# Design review of a minibinder for an Asgard LURP-one-related protein

The target is a LURP-one-related family protein from the Asgard group, possibly a single domain of it. The site is a cluster of loops rich in aromatic and other hydrophobic side chains.

Target sequence: METNEQIPGEERQFRVKQKIISLRPVYEIYEEASDKKVAIGRQTWLSFLRSTIHIEDPNENRLLTAKSGLFKKKFELVEPSGEVVGAIERPWFSFGKKFKILYRDEVIKAEGGILGWGFEGYSSSGHFALKLDKKVISLRDEFRVTVGRYMDWLHGVTAAIVVDMMFFQDND

Starting binder, 68 residues: NPPPPPSSEENEAELEYLLRRYLRADKAGDEKGEDYYEQRIAEFIKEYNLDGSVQKIFEKVVKEIAAQ

Backbone model:
Amino acid sequence: METNEQIPGEERQFRVKQKIISLRPVYEIYEEASDKKVAIGRQTWLSFLRSTIHIEDPNENRLLTAKSGLFKKKFELVEPSGEVVGAIERPWFSFGKKFKILYRDEVIKAEGGILGWGFEGYSSSGHFALKLDKKVISLRDEFRVTVGRYMDWLHGVTAAIVVDMMFFQDND
Amino acid sequence: NPPPPPSSEENEAELEYLLRRYLRADKAGDEKGEDYYEQRIAEFIKEYNLDGSVQKIFEKVVKEIAAQ
């Protein structure tokens, strides 16, 4: 009976609310089907050179860390074990808002850039991976993430938050 | 007595050179060159405590390369 949470390969939708707490961005992550907060992301706020986003469950257990390299060109997704499970990278001189996500030995790309407000990412094999959509939610501090069966939900949502930070947010 | 630190101008000139190489490698899609200079820049900033200078030099070089 648990069709919304348990169907393998089904797309899952999340709502991400950004707040500023103690001068740092905080991302509250809700699963749309249940309207439950499933994770919280906390971003470091004082560095031109680097940034880190820590993702925790609602009980403050560490789930994932998105850790940047120099100049925030690349973020690695690191599990608590220290394993790097993916990365998000943007070139400094690209036409349009371009990036790539390295995941499970494939590259996920957003073809054709979305004008202003989001993206859809597909694997090199053409499988839907994730979608960030700020335009559908007109609230200034909220966006929707859809994660397909190709990606783990936590990896997909975290990657979307990184892309949002890279292209759609001011950093302090 | 320890030797005097290199001048701010000398260190900033070297940092600018490294940043220019890094950003040109990025523009050309030269991933190996980009990784090499990124590492050089990180080491240089740490060695000479250039954290406070890097943003202005980075932004300067980005503007110059974009204008070419």

Every structure and binding effect described here comes from computation rather than measurement.

The binder's three helices meet target residues F48, L49, L70, F71, K73, W92 and F93. Each candidate is made from, and compared with, the best design so far, called the reference. Changes are always to the binder.

1. The first candidate combines L23I, D26A, D51E and V54I. L23 rests on target W92 and F93, while D26 forms a salt bridge with target K73 and a hydrogen bond to the W92 backbone. D51 grazes target L49, and V54 touches F48, L49 and F71. The set is expected to reduce affinity, and no reliable complex emerges. Alanine cannot make either polar bond of D26, which is one possible cause.

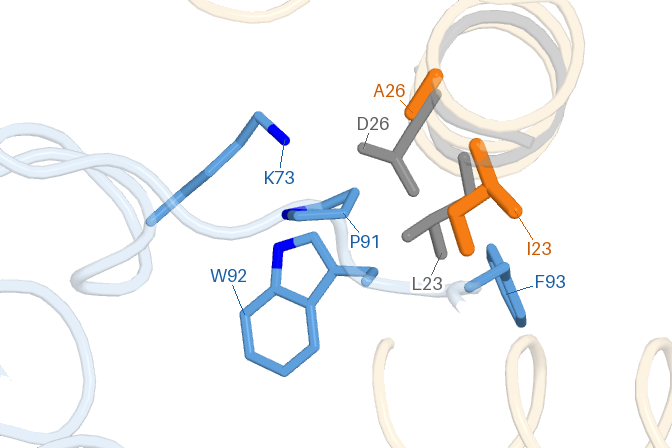
D26A and L23I near target K73, W92 and F93, overlaid on the reference pose, with old side chains gray, new ones orange and target residues blue. Here and below, any dashes link polar atoms that lie close in one sampled model; the text counts only contacts that most of the models share.

2. K27Y, E31S, I41V and A66F come together. K27 lies against target F93, which A66 only brushes; I41 contacts target L70 and F71, and E31 has no steady partner. Predicted affinity falls, and the binder's placement is uncertain. Shortening I41 may loosen hydrophobic packing, though its effect cannot be separated from the others.

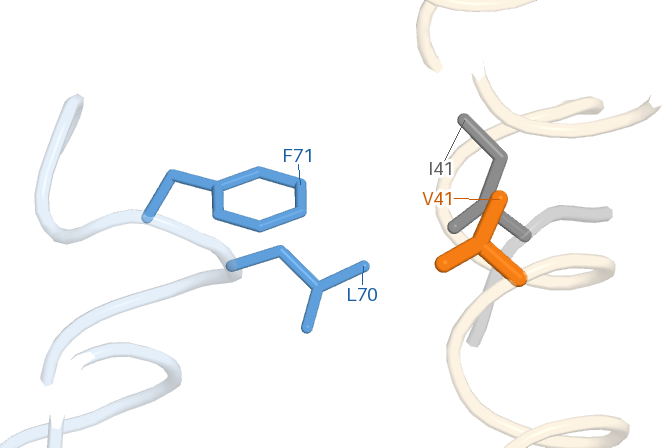
I41V beside target L70 and F71.

3. L23P and D26I alter the helix 1 residues facing target W92, alongside I41V near target L70 and F71 and I65M near F93. This candidate is expected to reduce affinity and has no dependable pose. Proline tends to disrupt a helix, and isoleucine cannot pair with target K73, so either could contribute.

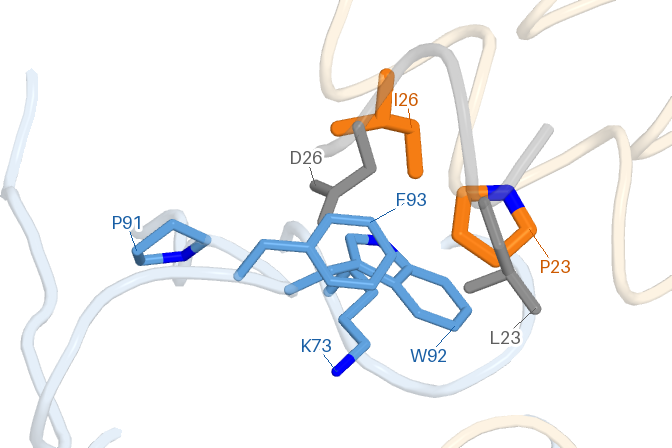
D26I and L23P near target K73, W92 and F93.

4. The changes are L23I, K27M, E38M and V54S. L23 and K27 share target F93, E38 hydrogen-bonds to the backbone of target L70, and V54 sits among F48, L49 and F71. Lower affinity is expected, with no clear binding geometry. Methionine gives up the hydrogen bond and serine brings a hydroxyl into hydrophobic surroundings, both plausible costs.

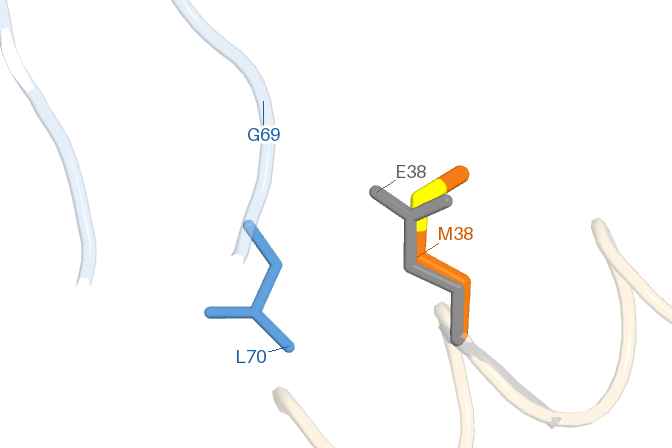
E38M beside target G69 and L70, overlaid on the reference pose.

5. Q55D alone replaces a helix 3 glutamine that leans on target F48. It is expected to reduce affinity, and the complex is no longer modelled with confidence. Aspartate is shorter and negatively charged, so it probably covers the aromatic ring less well.

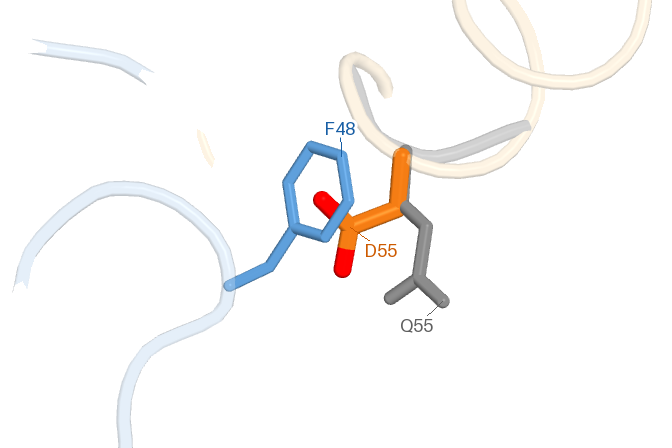
Q55D beside target F48, overlaid on the reference pose.

6. F58G removes a helix 3 ring that touches target F48, F71 and W92. Expected affinity drops, and no convincing pose remains. F58 links separate target loops, so glycine likely leaves a cavity between them and may also weaken the helix.

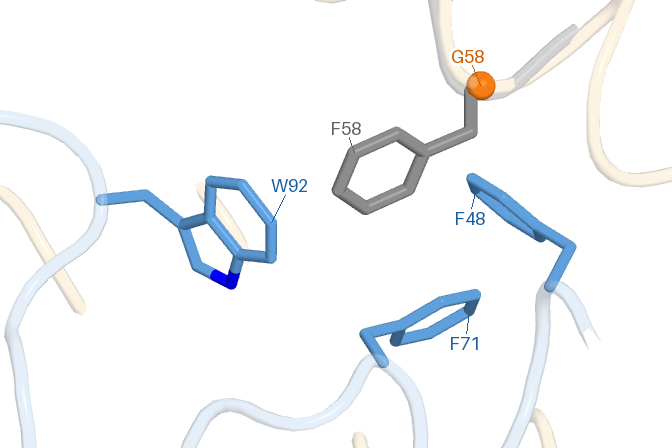
F58G among target F48, F71 and W92, overlaid on the reference pose.

7. This candidate carries L23F, I45K, F58L and V62E. L23 and V62 meet target F93, I45 meets target L49, and F58 lies among F48, F71 and W92. It is expected to reduce affinity greatly, and its docking is unresolved. Two new charges at hydrophobic contacts are a likely burden, but no single change can be blamed.

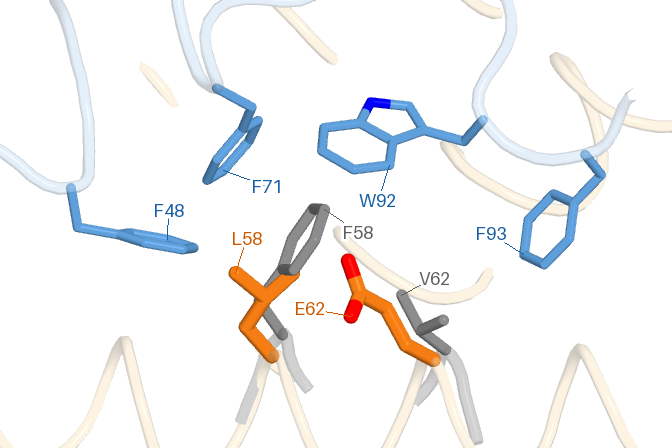
F58L and V62E near target F48, F71, W92 and F93, overlaid on the reference pose.

8. I45N changes only the helix 2 residue resting on target L49. The prediction is weaker binding, without a trustworthy pose. A polar amide is presumably a poor partner for leucine, suggesting that this contact depends on a nonpolar side chain.

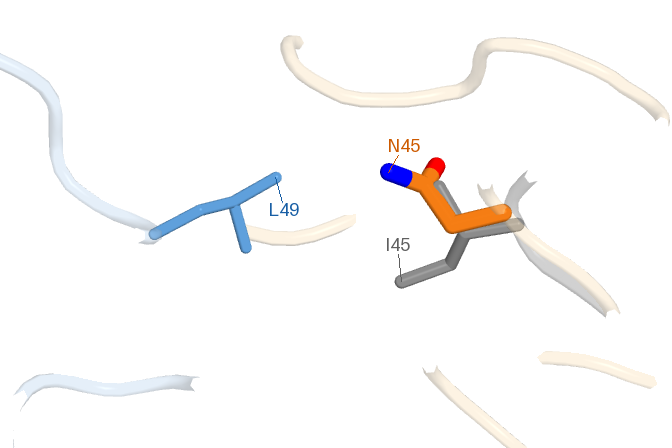
I45N beside target L49.

9. Y22W and F58W enlarge two rings touching target F71, while I65R and A66R alter the helix 3 residues next to target F93. A large reduction in affinity is expected, and the binder finds no settled position. The tryptophans may crowd the site, and the arginines may suit F93 poorly.

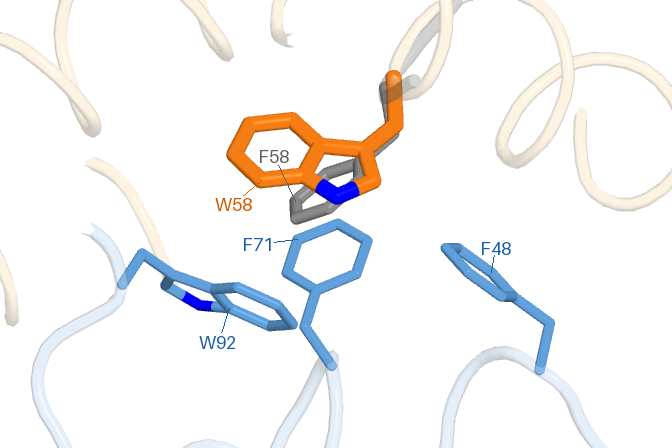
F58W among target F48, F71 and W92, overlaid on the reference pose.

10. L19G, K27A, E34R and A42S are applied together. L19 touches target F71, K27 touches F93, E34 pairs with K73, and A42 skims R50 and L70. The combination is expected to reduce affinity and yields no reliable geometry. Lost packing at 19 and 27 could be responsible, as could repulsion between the arginine and target K73.

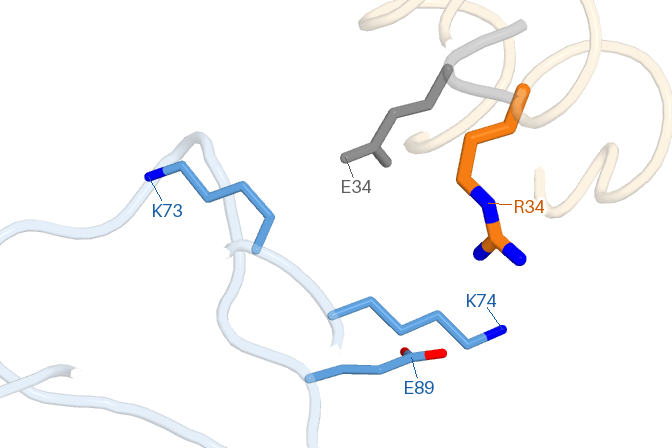
E34R near target K73, K74 and E89.

11. L23Q swaps the leucine against target W92 and F93 for a polar residue of similar size. Affinity is expected to decline, and the pose becomes doubtful. Because the change stands alone, it suggests that these rings prefer a hydrophobic neighbor.

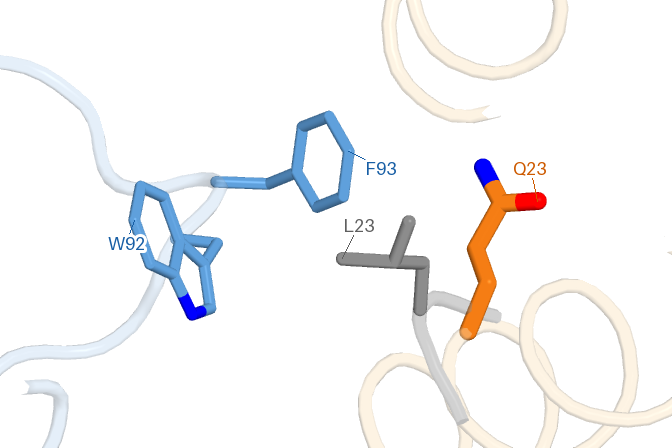
L23Q beside target W92 and F93, overlaid on the reference pose.

12. L23M and K27R change contacts with target F93, and V54R and F58L change contacts with target F48 and F71. Together they are expected to reduce affinity, leaving the binder's placement unclear. A long, charged arginine may fit badly where valine sat, and leucine offers less surface than F58.

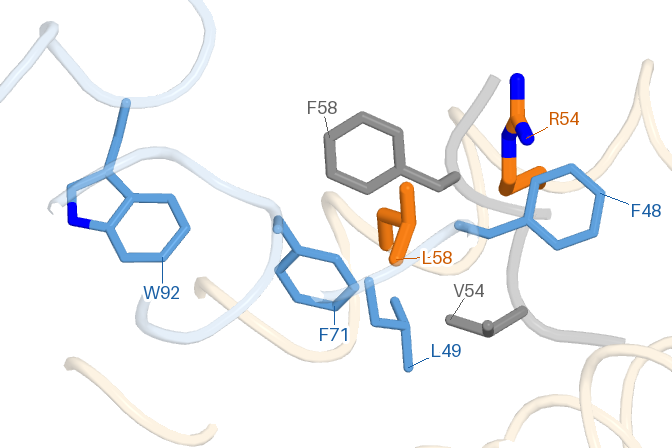
F58L and V54R near target F48, L49, F71 and W92.

13. The next set is L23I, D51V, Q55I and F58S. L23 contacts target W92 and F93, D51 lies at the edge of target L49, and Q55 and F58 share F48. Binding is predicted to weaken, with no credible pose. Losing the F58 ring is a reasonable suspect, given candidate 6.

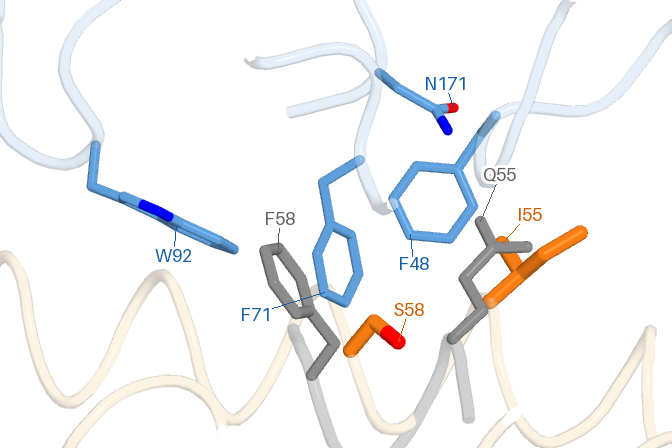
F58S and Q55I near target F48, F71 and W92.

14. V62F replaces a helix 3 valine that touches target F93. It is expected to enhance affinity, and the candidate becomes the reference. F62 reaches both W92 and F93, probably filling space that valine left open. Elsewhere, binder Y22 gains a hydrogen bond to target W92, and binder D51 settles against target L49.

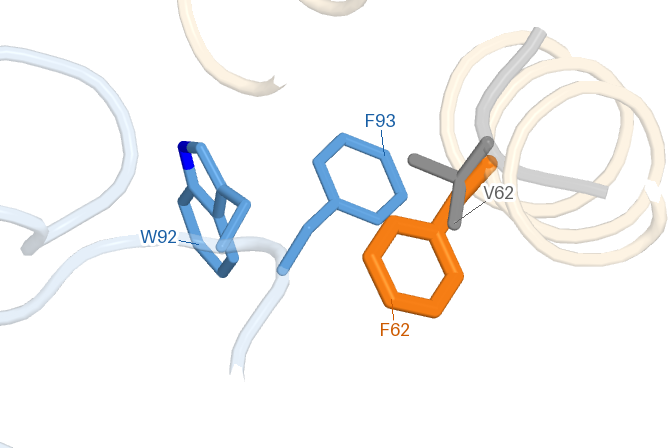
V62F beside target W92 and F93.

15. E34F replaces the helix 2 glutamate that lies along target K73 and forms a salt bridge with it. This is expected to reduce affinity, so the V62F design remains the reference. F34 still touches K73, but the salt bridge is gone. That loss may matter, or a bulky hydrophobic ring may simply suit this charged spot poorly.

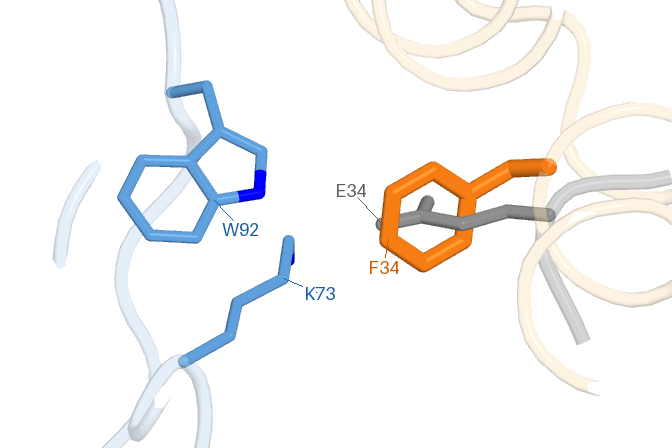
E34F near target K73 and W92.

16. P6E alters a residue in the binder's N-terminal loop with no steady target contact. Affinity is expected to stay about the same, and the change is not kept. E6 also finds no regular partner, consistent with a position outside the interface.

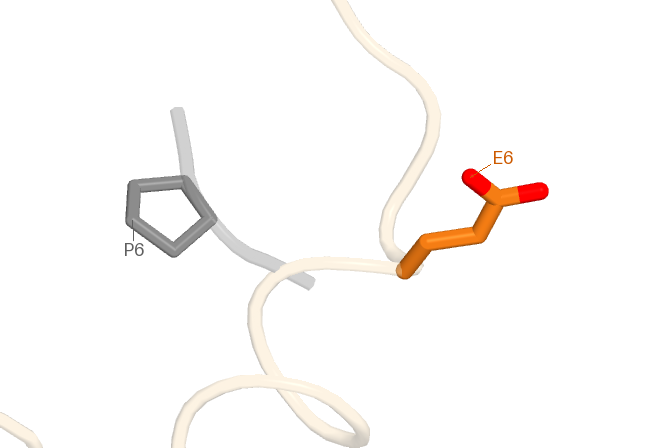
P6E, with the earlier binder overlaid on the new pose and no target residue close enough to draw.

17. L19V, L23S, E38P and I65V alter contacts with target F71, W92, L70 and F93, respectively. They are expected to reduce affinity sharply, and no well-defined complex results. Three hydrophobic side chains shrink while a proline enters helix 2, so both packing and fold may suffer.

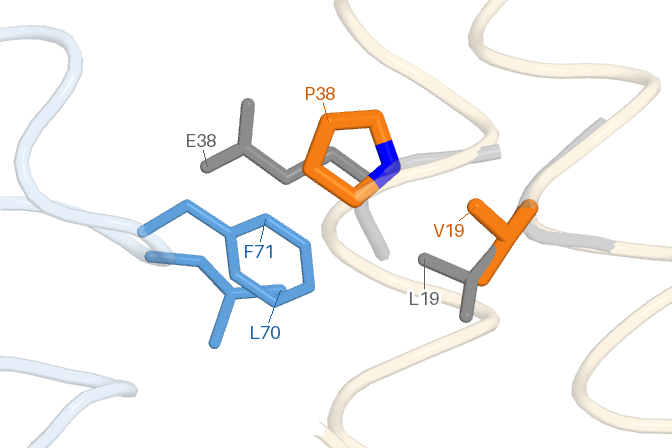
E38P and L19V near target L70 and F71, overlaid on the reference pose.

18. L23F, I45L, Q55K and E59Y are combined. L23 contacts target W92 and F93, I45 contacts L49, Q55 contacts F48, and E59 has no steady partner. The set is expected to enhance affinity greatly and becomes the reference. F23 and L45 keep their predecessors' partners, K55 and Y59 both lie against F48, and K55 hydrogen-bonds to the backbone of target D172. Binder D51 and V54 lose touch with target L49, and V54 also with F71. Fuller coverage of the target's rings may explain the gain, but no change is isolated, and L23F fared poorly with different companions in candidate 7.

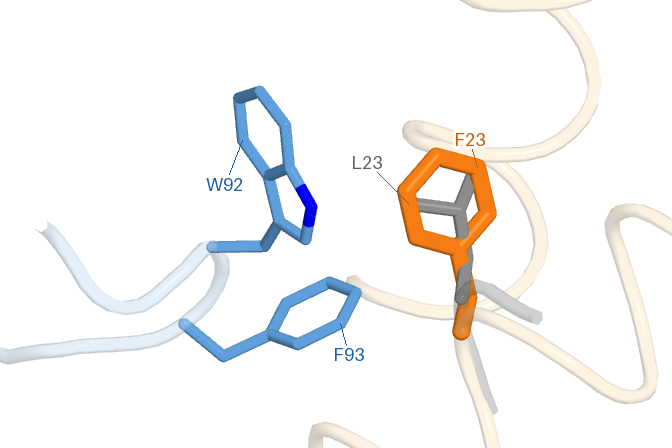
L23F beside target W92 and F93.

19. P5G, P6E and E9P change N-terminal positions without steady target contacts, and E34N replaces the glutamate paired with target K73. This is expected to enhance affinity, and all four changes are kept. The N-terminal residues remain off the interface, N34 only grazes K73, and binder D26 gains contact with target P91. These contacts do not readily explain the gain, though the E34 salt bridge appears dispensable in this setting.

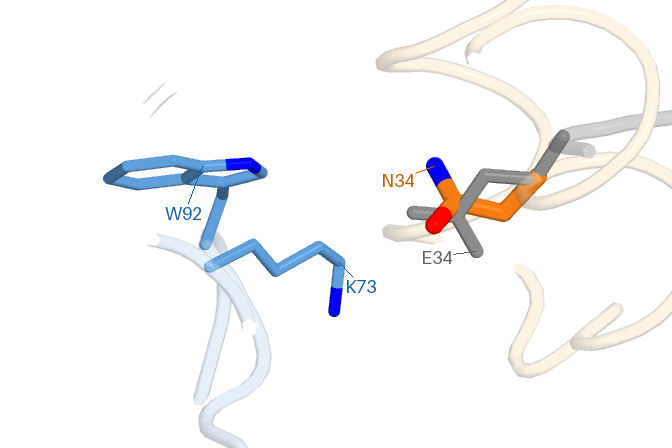
E34N near target K73 and W92.

Candidate 19 is the best design overall, carrying the changes from candidates 14, 18 and 19. Its predicted affinity is far higher than the starting binder's, and its interface is modelled with confidence.

Final binder: NPPPGESSPENEAELEYLLRRYFRADKAGDEKGNDYYEQRIAEFLKEYNLDGSVKKIFYKVFKEIAAQ

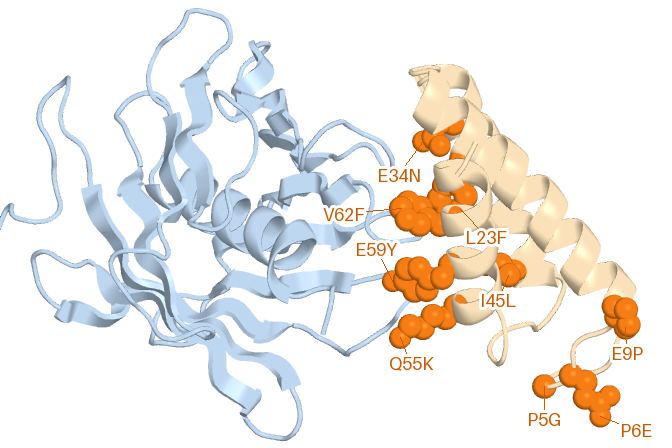
The final complex, with the target pale blue, the binder pale orange and side chains that differ from the start as orange spheres.

The predictions favor broad hydrophobic coverage of the target's loops. Target W92 and F93 take aromatic partners at binder positions 23 and 62, with the clearest evidence for F62; binder K27, I65 and A66 also border F93. Binder F58 is best kept, since it spans target F48, F71 and W92. Binder L19, Y22 and I41 cover target F71, a nonpolar residue at 45 meets target L49, and binder V54, K55 and Y59 surround target F48.

Polar contacts complete the modelled interface. Binder D26 pairs with target K73 and hydrogen-bonds to the backbone of W92 and F93, binder Y22 hydrogen-bonds to W92, and binder E31 forms a salt bridge with target K100. Position 34 accepts a small polar residue, at least with the accompanying N-terminal changes.

Single changes argue against polar residues at 23 and 45, aspartate at 55, glycine at 58 and phenylalanine at 34. Combined changes argue less firmly against replacing D26, putting charges at 54, 62 or 65, and placing proline in the middle of an interface helix.